Side-chain replacements in a minibinder against the DgcZ GGDEF domain

The target is the GGDEF domain of the diguanylate cyclase DgcZ from Escherichia coli.

Target sequence: LNLYLMLLDIDRFKLVNDTYGHLIGDVVLRTLATYLASWTRDYETVYRYGGEEFIIIVKAANDEEACRAGVRICQLVDNHAITHSEGHINITVTAGVSRAFPEEPLDVVIGRADRAMYEGKQTGRNRCMFIDE

Starting binder sequence: SEEEVRRKREEYERRMEEALALEDEVDSVDIDELRKIIEVFEAFKRAGLELQAVDADPEIFEKNSESSYRILELFVKALQRLAELEEEEEAQ

This is the structural model for those sequences.
């Protein structure tokens, strides 16, 4: 099995905060973290990388399988409304996936995933992109 | 509650110290010990997620961002080494 890094970002999170307020935005962050943890329980780890970004470490047999895992996560987020005191909010995420090669510095792996994620944002959001060096 | 948040913050920081203490062992221990070390890294990550689920204040994560990143580096190294050692076992 190969090791992959998935970088996720909440689509239009500023709009969520502007529309519902920061208290609801915080509920979104907490609920997403819980969902991701429940969907990726084993050695796949969810890290909060920035204010609205998460990292997931994935094992997969090949690039296609890793990309499918990323697509499934994006679809799960899209299909699971976040419940708060006044109703439900639907959000999406955009993900970038990169293979983590042995002895490659982590910042290089994250940089590749970030470029993939940026492409996903530029082509419509709510999707997973992969960049092979 | 405030008490629950405080307890989870303390657990997160405790798990962080425990994980960082293993930095020099990731490259040198056998496969059985490496699996135990990986569990320590996973416990830190679970503690972070549990804290995030109850604490909206990002300060503790920002304050510890360098340490959290270092633990992620160590975790990735440990997983890569585990894969290598498992391949060696299969080859006999």
């Amino acid at each position: 099995l190969n090791l992959y890094l998935m970088l996720l970002d909440i689509d239009r999170f500023k709009l969520v905060n502007d529309t519902y307020g920061h208290l609801i935005g915080d509920v979104v962050l907490r609920t997403l973290a819980t969902y991701l943890a429940s969907w990726t329980r084993d050695y796949e780890t969810v890290y909060r990388y920035g204010g609205e970004e998460f990292i997931i470490i994935v094992k997969a047999a090949n690039d296609e399988e890793a990309c499918r895992a990323g697509v499934r996560i994006c679809q799960l987020v899209d299909n699971h409304a976040i419940t708060h005191s006044e109703g439900h909010i639907n959000i999406t995420v955009t993900a970038g996936v990169s293979r983590a090669f042995p002895e490659e510095p982590l910042d290089v792996v994250i940089g590749r995933a970030d470029r993939a994620m940026y492409e996903g944002k530029q082509t419509g959001r709510n999707r997973c992109m992969f960049i092979d060096e | 509650s405030e008490e629950e948040v405080r307890r989870k913050r303390e657990e997160y920081e405790r798990r962080m110290e425990e994980a960082l203490a293993l930095e020099d062992e990731v490259d040198s221990v056998d496969i059985d010990e490496l699996r135990k070390i990986i569990e320590v890294f996973e416990a830190f990550k679970r503690a972070g997620l549990e804290l995030q689920a109850v604490d909206a204040d990002p300060e503790i994560f920002e304050k510890n961002s360098e340490s959290s990143y270092r633990i992620l580096e160590l975790f990735v190294k440990a997983l890569q080494r585990l894969a290598e050692l498992e391949e060696e076992e299969e080859a006999q």

All structures and binding effects described here are inferred by computation, and none has been measured.

1. The first step is F61A, in binder helix 3. Of the parent sequence and the variant, neither is predicted to be the better binder. Phe61 has no persistent target contact, whereas Ala61 rests against target Tyr49, as binder Gln52 and Ala56 now do. Packing on target Ala33, Ala37 and Thr45 is reduced, which may cancel the gain. Phe61 stays.

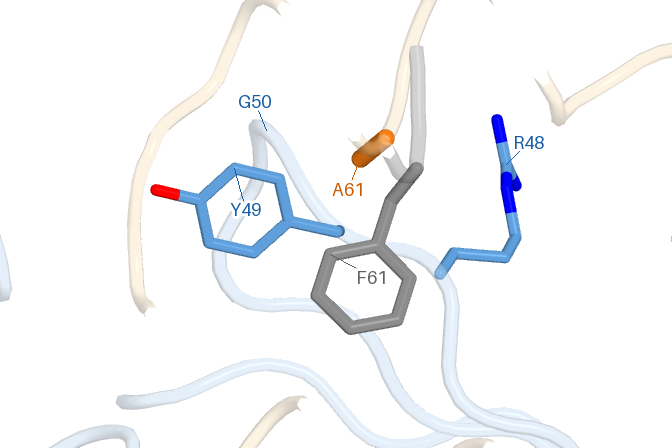
F61A beside target Arg48, Tyr49 and Gly50, with the old side chain gray, the new one orange and the target's residues blue. In every panel, a dashed line is a polar contact in that particular model; the text follows the consensus of the predictions, so the two can differ.

2. A56K, in the binder loop between helices 2 and 3, is predicted to be neutral for binding relative to the parent sequence. Ala56 lies against target Asp26, while lysine only grazes Asp26 and Arg30. An opposite charge is nearby, yet no salt bridge forms, and the replacement is dropped.

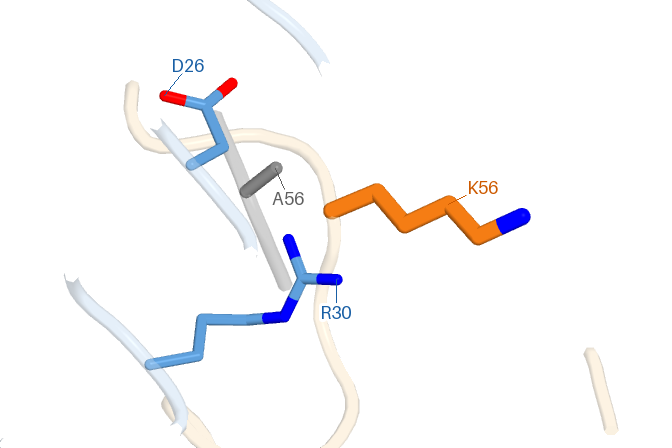
A56K with target Asp26 and Arg30.

3. Modelling places E42K, in binder helix 2, level with the parent sequence. Glu42 brushes the like-charged target Asp42, whereas Lys42 packs against target Glu44 and hydrogen-bonds to it through its own backbone. The charges look better matched, but the binder shifts and gives up contacts with target Ala33, Ala37 and Thr45, perhaps an even trade. Glu42 is retained.

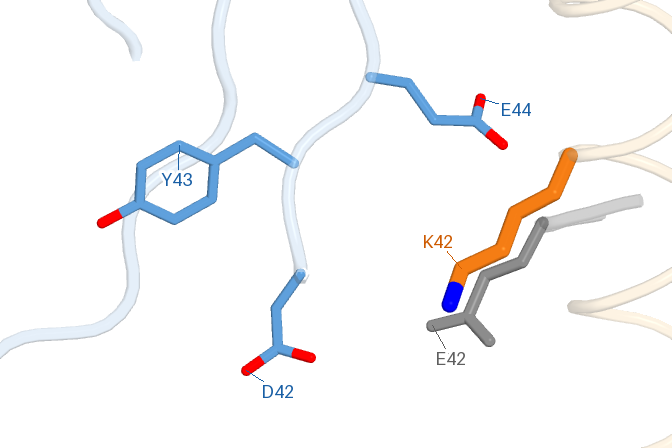
E42K with target Asp42, Tyr43 and Glu44.

4. For Y69F, in binder helix 3, we would expect weaker binding than the parent sequence's. Both rings contact target Tyr49, Leu106 and Ile110, but phenylalanine lacks the hydroxyl that hydrogen-bonds to the backbone of target Asp107. That loss is a plausible cause, although binder Ala56 also leaves target Asp26. Tyr69 is kept.

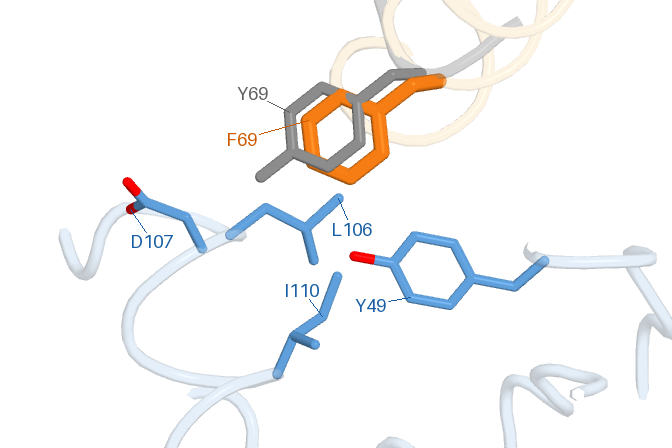
Y69F among target Tyr49, Leu106, Asp107 and Ile110.

5. Q52A shortens a side chain in binder helix 2. Between the parent sequence and this variant, the better predicted binder is the variant. Gln52 presses on target Ala33 and Arg48, while alanine only skims these, Leu29 and Arg30. Neighbouring binder Ala53 now reaches target Thr34, suggesting that less bulk lets the helix settle against the target. The variant becomes the parent sequence.

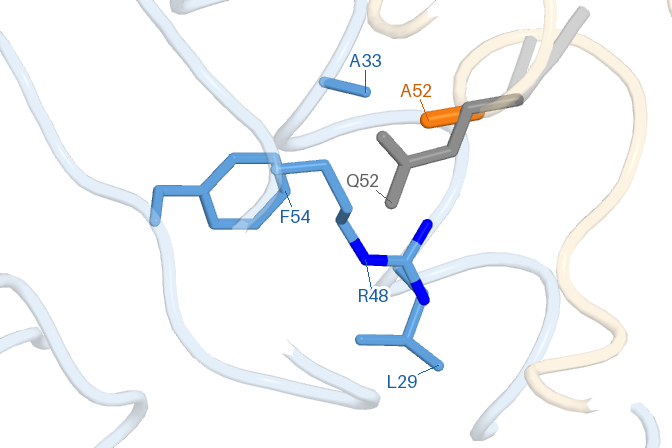
Q52A with target Leu29, Ala33, Arg48 and Phe54.

6. A52K, at the same position, is predicted to be detrimental relative to the new parent sequence. Lysine packs more fully than alanine against target Leu29, Ala33 and Arg48, but brings a positive charge close to that arginine. The contact of binder Ala53 with target Thr34 also disappears. Repulsion and renewed bulk may both contribute, and Ala52 stays.

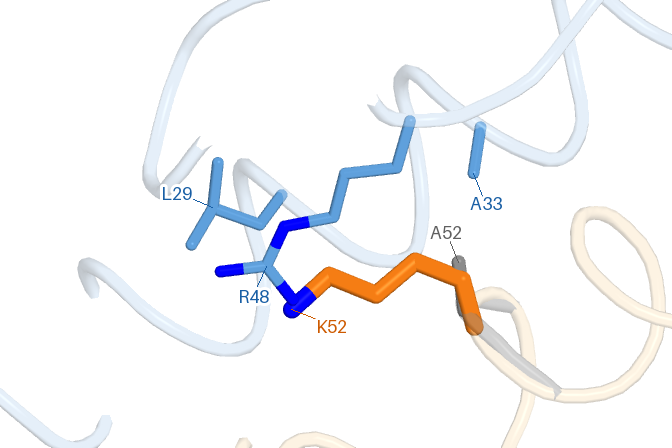
A52K with target Leu29, Ala33 and Arg48.

7. This step combines A56G in the binder loop with V76I in helix 3, and computation ranks it alongside the parent sequence. Glycine loosens alanine's packing on target Asp26, Leu29 and Arg30, while position 76 exchanges target Leu3 for Ile57. Binder Phe75 and Leu79 gain contacts with target Tyr47 and Lys59, respectively. The replacements may offset each other or both matter little, and neither is kept.

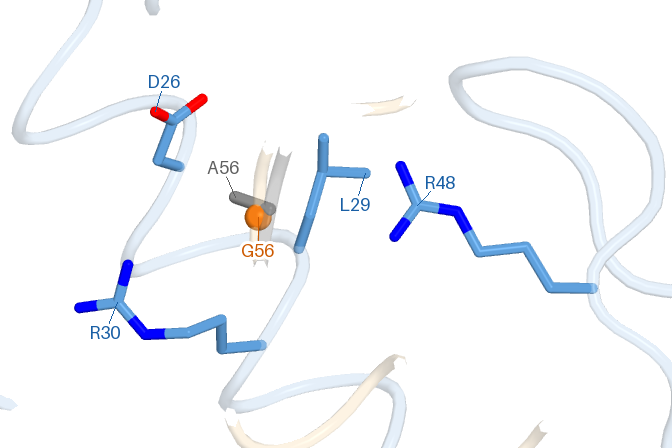
A56G with target Asp26, Leu29, Arg30 and Arg48.

8. With F61Q, binding is expected to be weaker than that of the parent sequence, where Phe61 now lies against target Arg48. Glutamine preserves this contact and adds a hydrogen bond, but binder Leu49, Ala53 and Leu72 lose target Ala33, Thr34 and Ile55, respectively. An aromatic ring may suit arginine's flat, charged end better than an amide does. Phe61 remains.

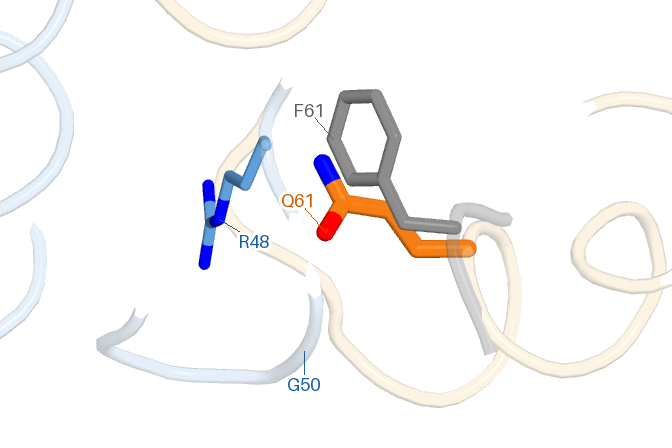
F61Q with target Arg48 and Gly50.

9. F61E puts an acid at the same site. Of this variant and the parent sequence, the parent is predicted to bind better, and it is retained. Glutamate might seem a natural partner for target Arg48, yet it lies against target Tyr47 and Gly51 instead. Packing on target Thr34, Ile55 and Ile110 is lost, and a new salt bridge from binder Arg46 to target Glu44 apparently cannot compensate.

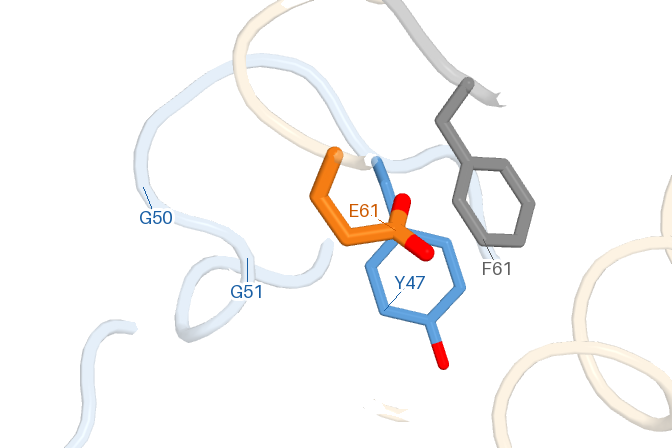
F61E with target Tyr47, Gly50 and Gly51, the old binder superimposed on the new pose.

10. Together, A56W and Y69F are predicted to impair binding relative to the parent sequence. Tryptophan keeps target Leu29 and Arg30 and exchanges Asp26 for Arg48 and Phe54, but binder helix 2 loses packing on target Ala33, Thr34 and Ala37, as if wedged away. Phe69 again lacks the bond to target Asp107. Since Y69F alone is unfavorable in step 4, tryptophan's share is uncertain. Both are discarded.

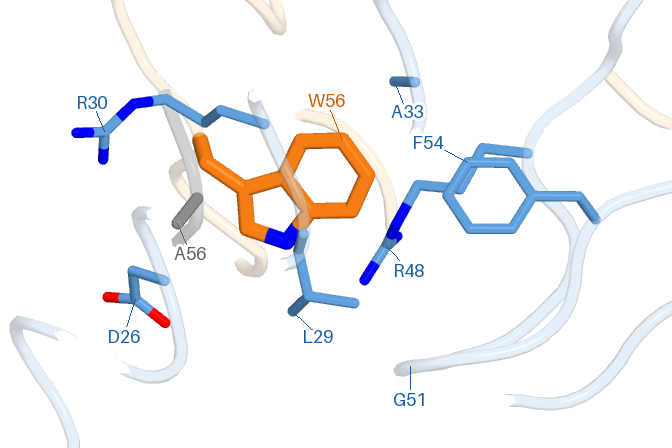
A56W among target Asp26, Leu29, Arg30, Ala33, Arg48, Gly51 and Phe54.

11. Modelling puts D55S, in the binder loop, above the parent sequence. Aspartate and serine both make only glancing contact with target Arg30 and Arg48, and no other contact changes. The contacts do not explain the gain, and charge alone would argue for keeping an acid near arginines. Ser55 is carried forward.

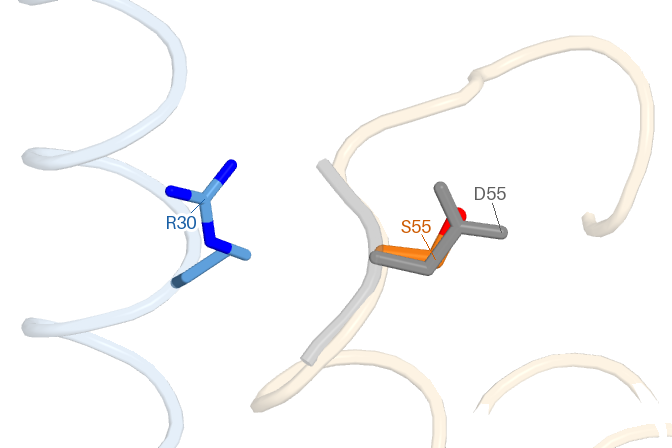
D55S with target Arg30.

12. For S68L with V76M, both in binder helix 3, we would expect binding to fall short of the parent sequence's. Leucine touches target Tyr47 and Tyr49 but forfeits serine's hydrogen bond to Tyr47. Methionine extends beyond target Leu3 to Ile57, Ala100 and Leu106, while binder Leu72 loses Leu106. Either the missing bond or crowding could be responsible, and neither replacement is adopted.

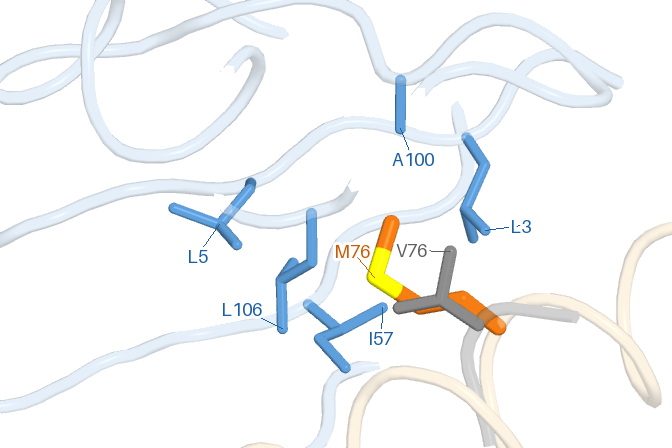
V76M with target Leu3, Leu5, Ile57, Ala100 and Leu106.

13. A56K returns, now alongside Ala52 and Ser55. Of the two designs, the parent sequence is by far the better predicted binder. Lysine forms a salt bridge with target Asp26, but the hydrogen bond from the Ala56 backbone to target Arg48 disappears. Binder Leu49, Phe61 and Ser68 also lose packing on target Ala33, Arg48 and Tyr47, respectively. The contrast with step 2 suggests that the loop now sits in a way less tolerant of a long side chain. Ala56 stays.

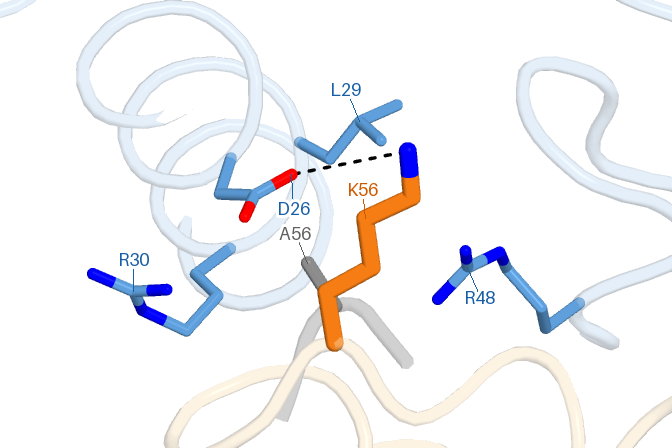
A56K with target Asp26, Leu29, Arg30 and Arg48.

14. K45F in binder helix 2, paired with A83G in helix 3, is predicted to be beneficial relative to the parent sequence. Phe45 contacts target Thr45 and Tyr47 just as lysine does, and position 83 has no lasting target contact in either form. A rigid, uncharged ring may cover this strand surface better, although neither replacement is tested alone. Both enter the parent sequence.

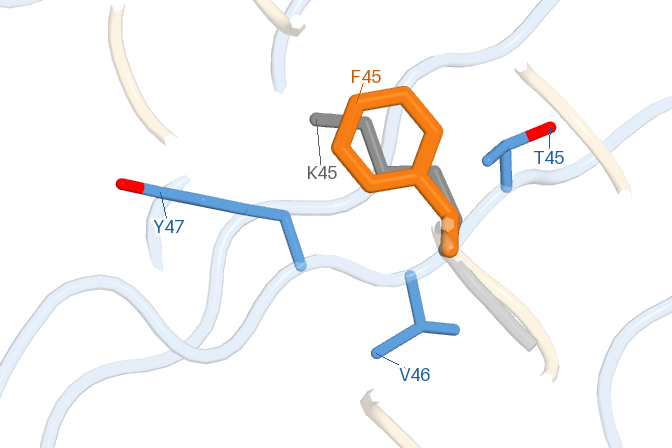
K45F with target Thr45, Val46 and Tyr47.

15. Computation places S55W in the binder loop, combined with E73W in helix 3, below the parent sequence. Trp55 still only brushes target Arg30 and Arg48, and Trp73 meets target Leu106 as glutamate does. Meanwhile, binder Leu72 and Val76 lose target Ile55 and Leu3, respectively. The large rings seem to disturb existing packing without finding new partners, and are set aside.

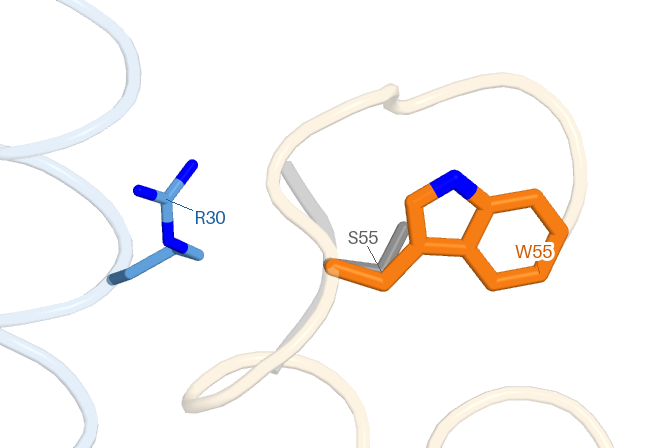
S55W with target Arg30.

16. For G48Q in binder helix 2 with Q80F in helix 3, expected binding is on par with the parent sequence's. Unlike glycine, Gln48 engages target Tyr47 and Arg48 and hydrogen-bonds to the latter's backbone. Phe80 keeps target Leu3 and Pro102 and adds packing on Ala100 and Phe101, but loses glutamine's bond to the Ala100 backbone. Gains and losses may balance, and the parent sequence stands.

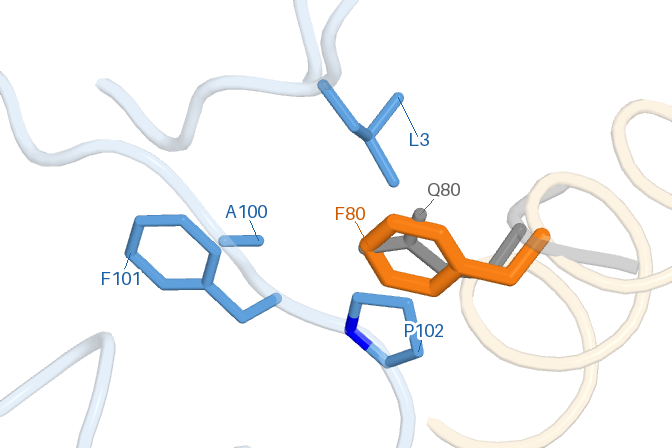
Q80F with target Leu3, Ala100, Phe101 and Pro102.

The best design overall comes from step 14. It carries K45F, Q52A, D55S and A83G, is predicted to bind far better than the starting design, and has a confidently modelled interface.

Final binder sequence: SEEEVRRKREEYERRMEEALALEDEVDSVDIDELRKIIEVFEAFFRAGLELAAVSADPEIFEKNSESSYRILELFVKALQRLGELEEEEEAQ

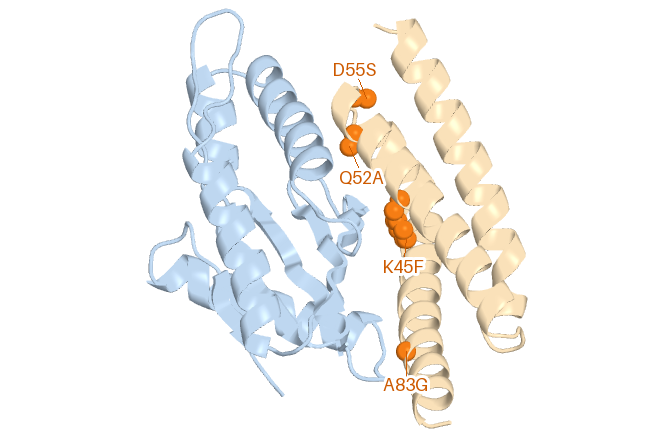
The whole final complex, with the target pale blue, the binder pale orange and the side chains that differ from the start as orange spheres.

The predictions favor a largely nonpolar face spread over two binder helices. On helix 2, Phe45 covers target Thr45 and Tyr47, while Leu49 and the small Ala53 fit against the target helix around Ala33. On helix 3, Leu72, Phe75, Val76 and Leu79 cover a patch that includes target Leu3, Ile55, Ile57 and Leu106. Phenylalanine is preferred to glutamine or glutamate at binder position 61, beside target Arg48. Tyrosine is preferred to phenylalanine at 69, although its bond to target Asp107 is absent from the final model. Binder Ser68 and Gln80 supply hydrogen bonds to target Tyr47 and the Ala100 backbone, respectively.

Near target Arg30 and Arg48, the predictions favor small, uncharged binder residues: alanine at 52 and 56, and serine at 55. They argue against lysine at 52, lysine at 56 once its neighbours are small, and the bulkier pairs tried at 55 and 73 or at 68 and 76. In these models, an added salt bridge or hydrogen bond brings no advantage when established packing is lost along with it.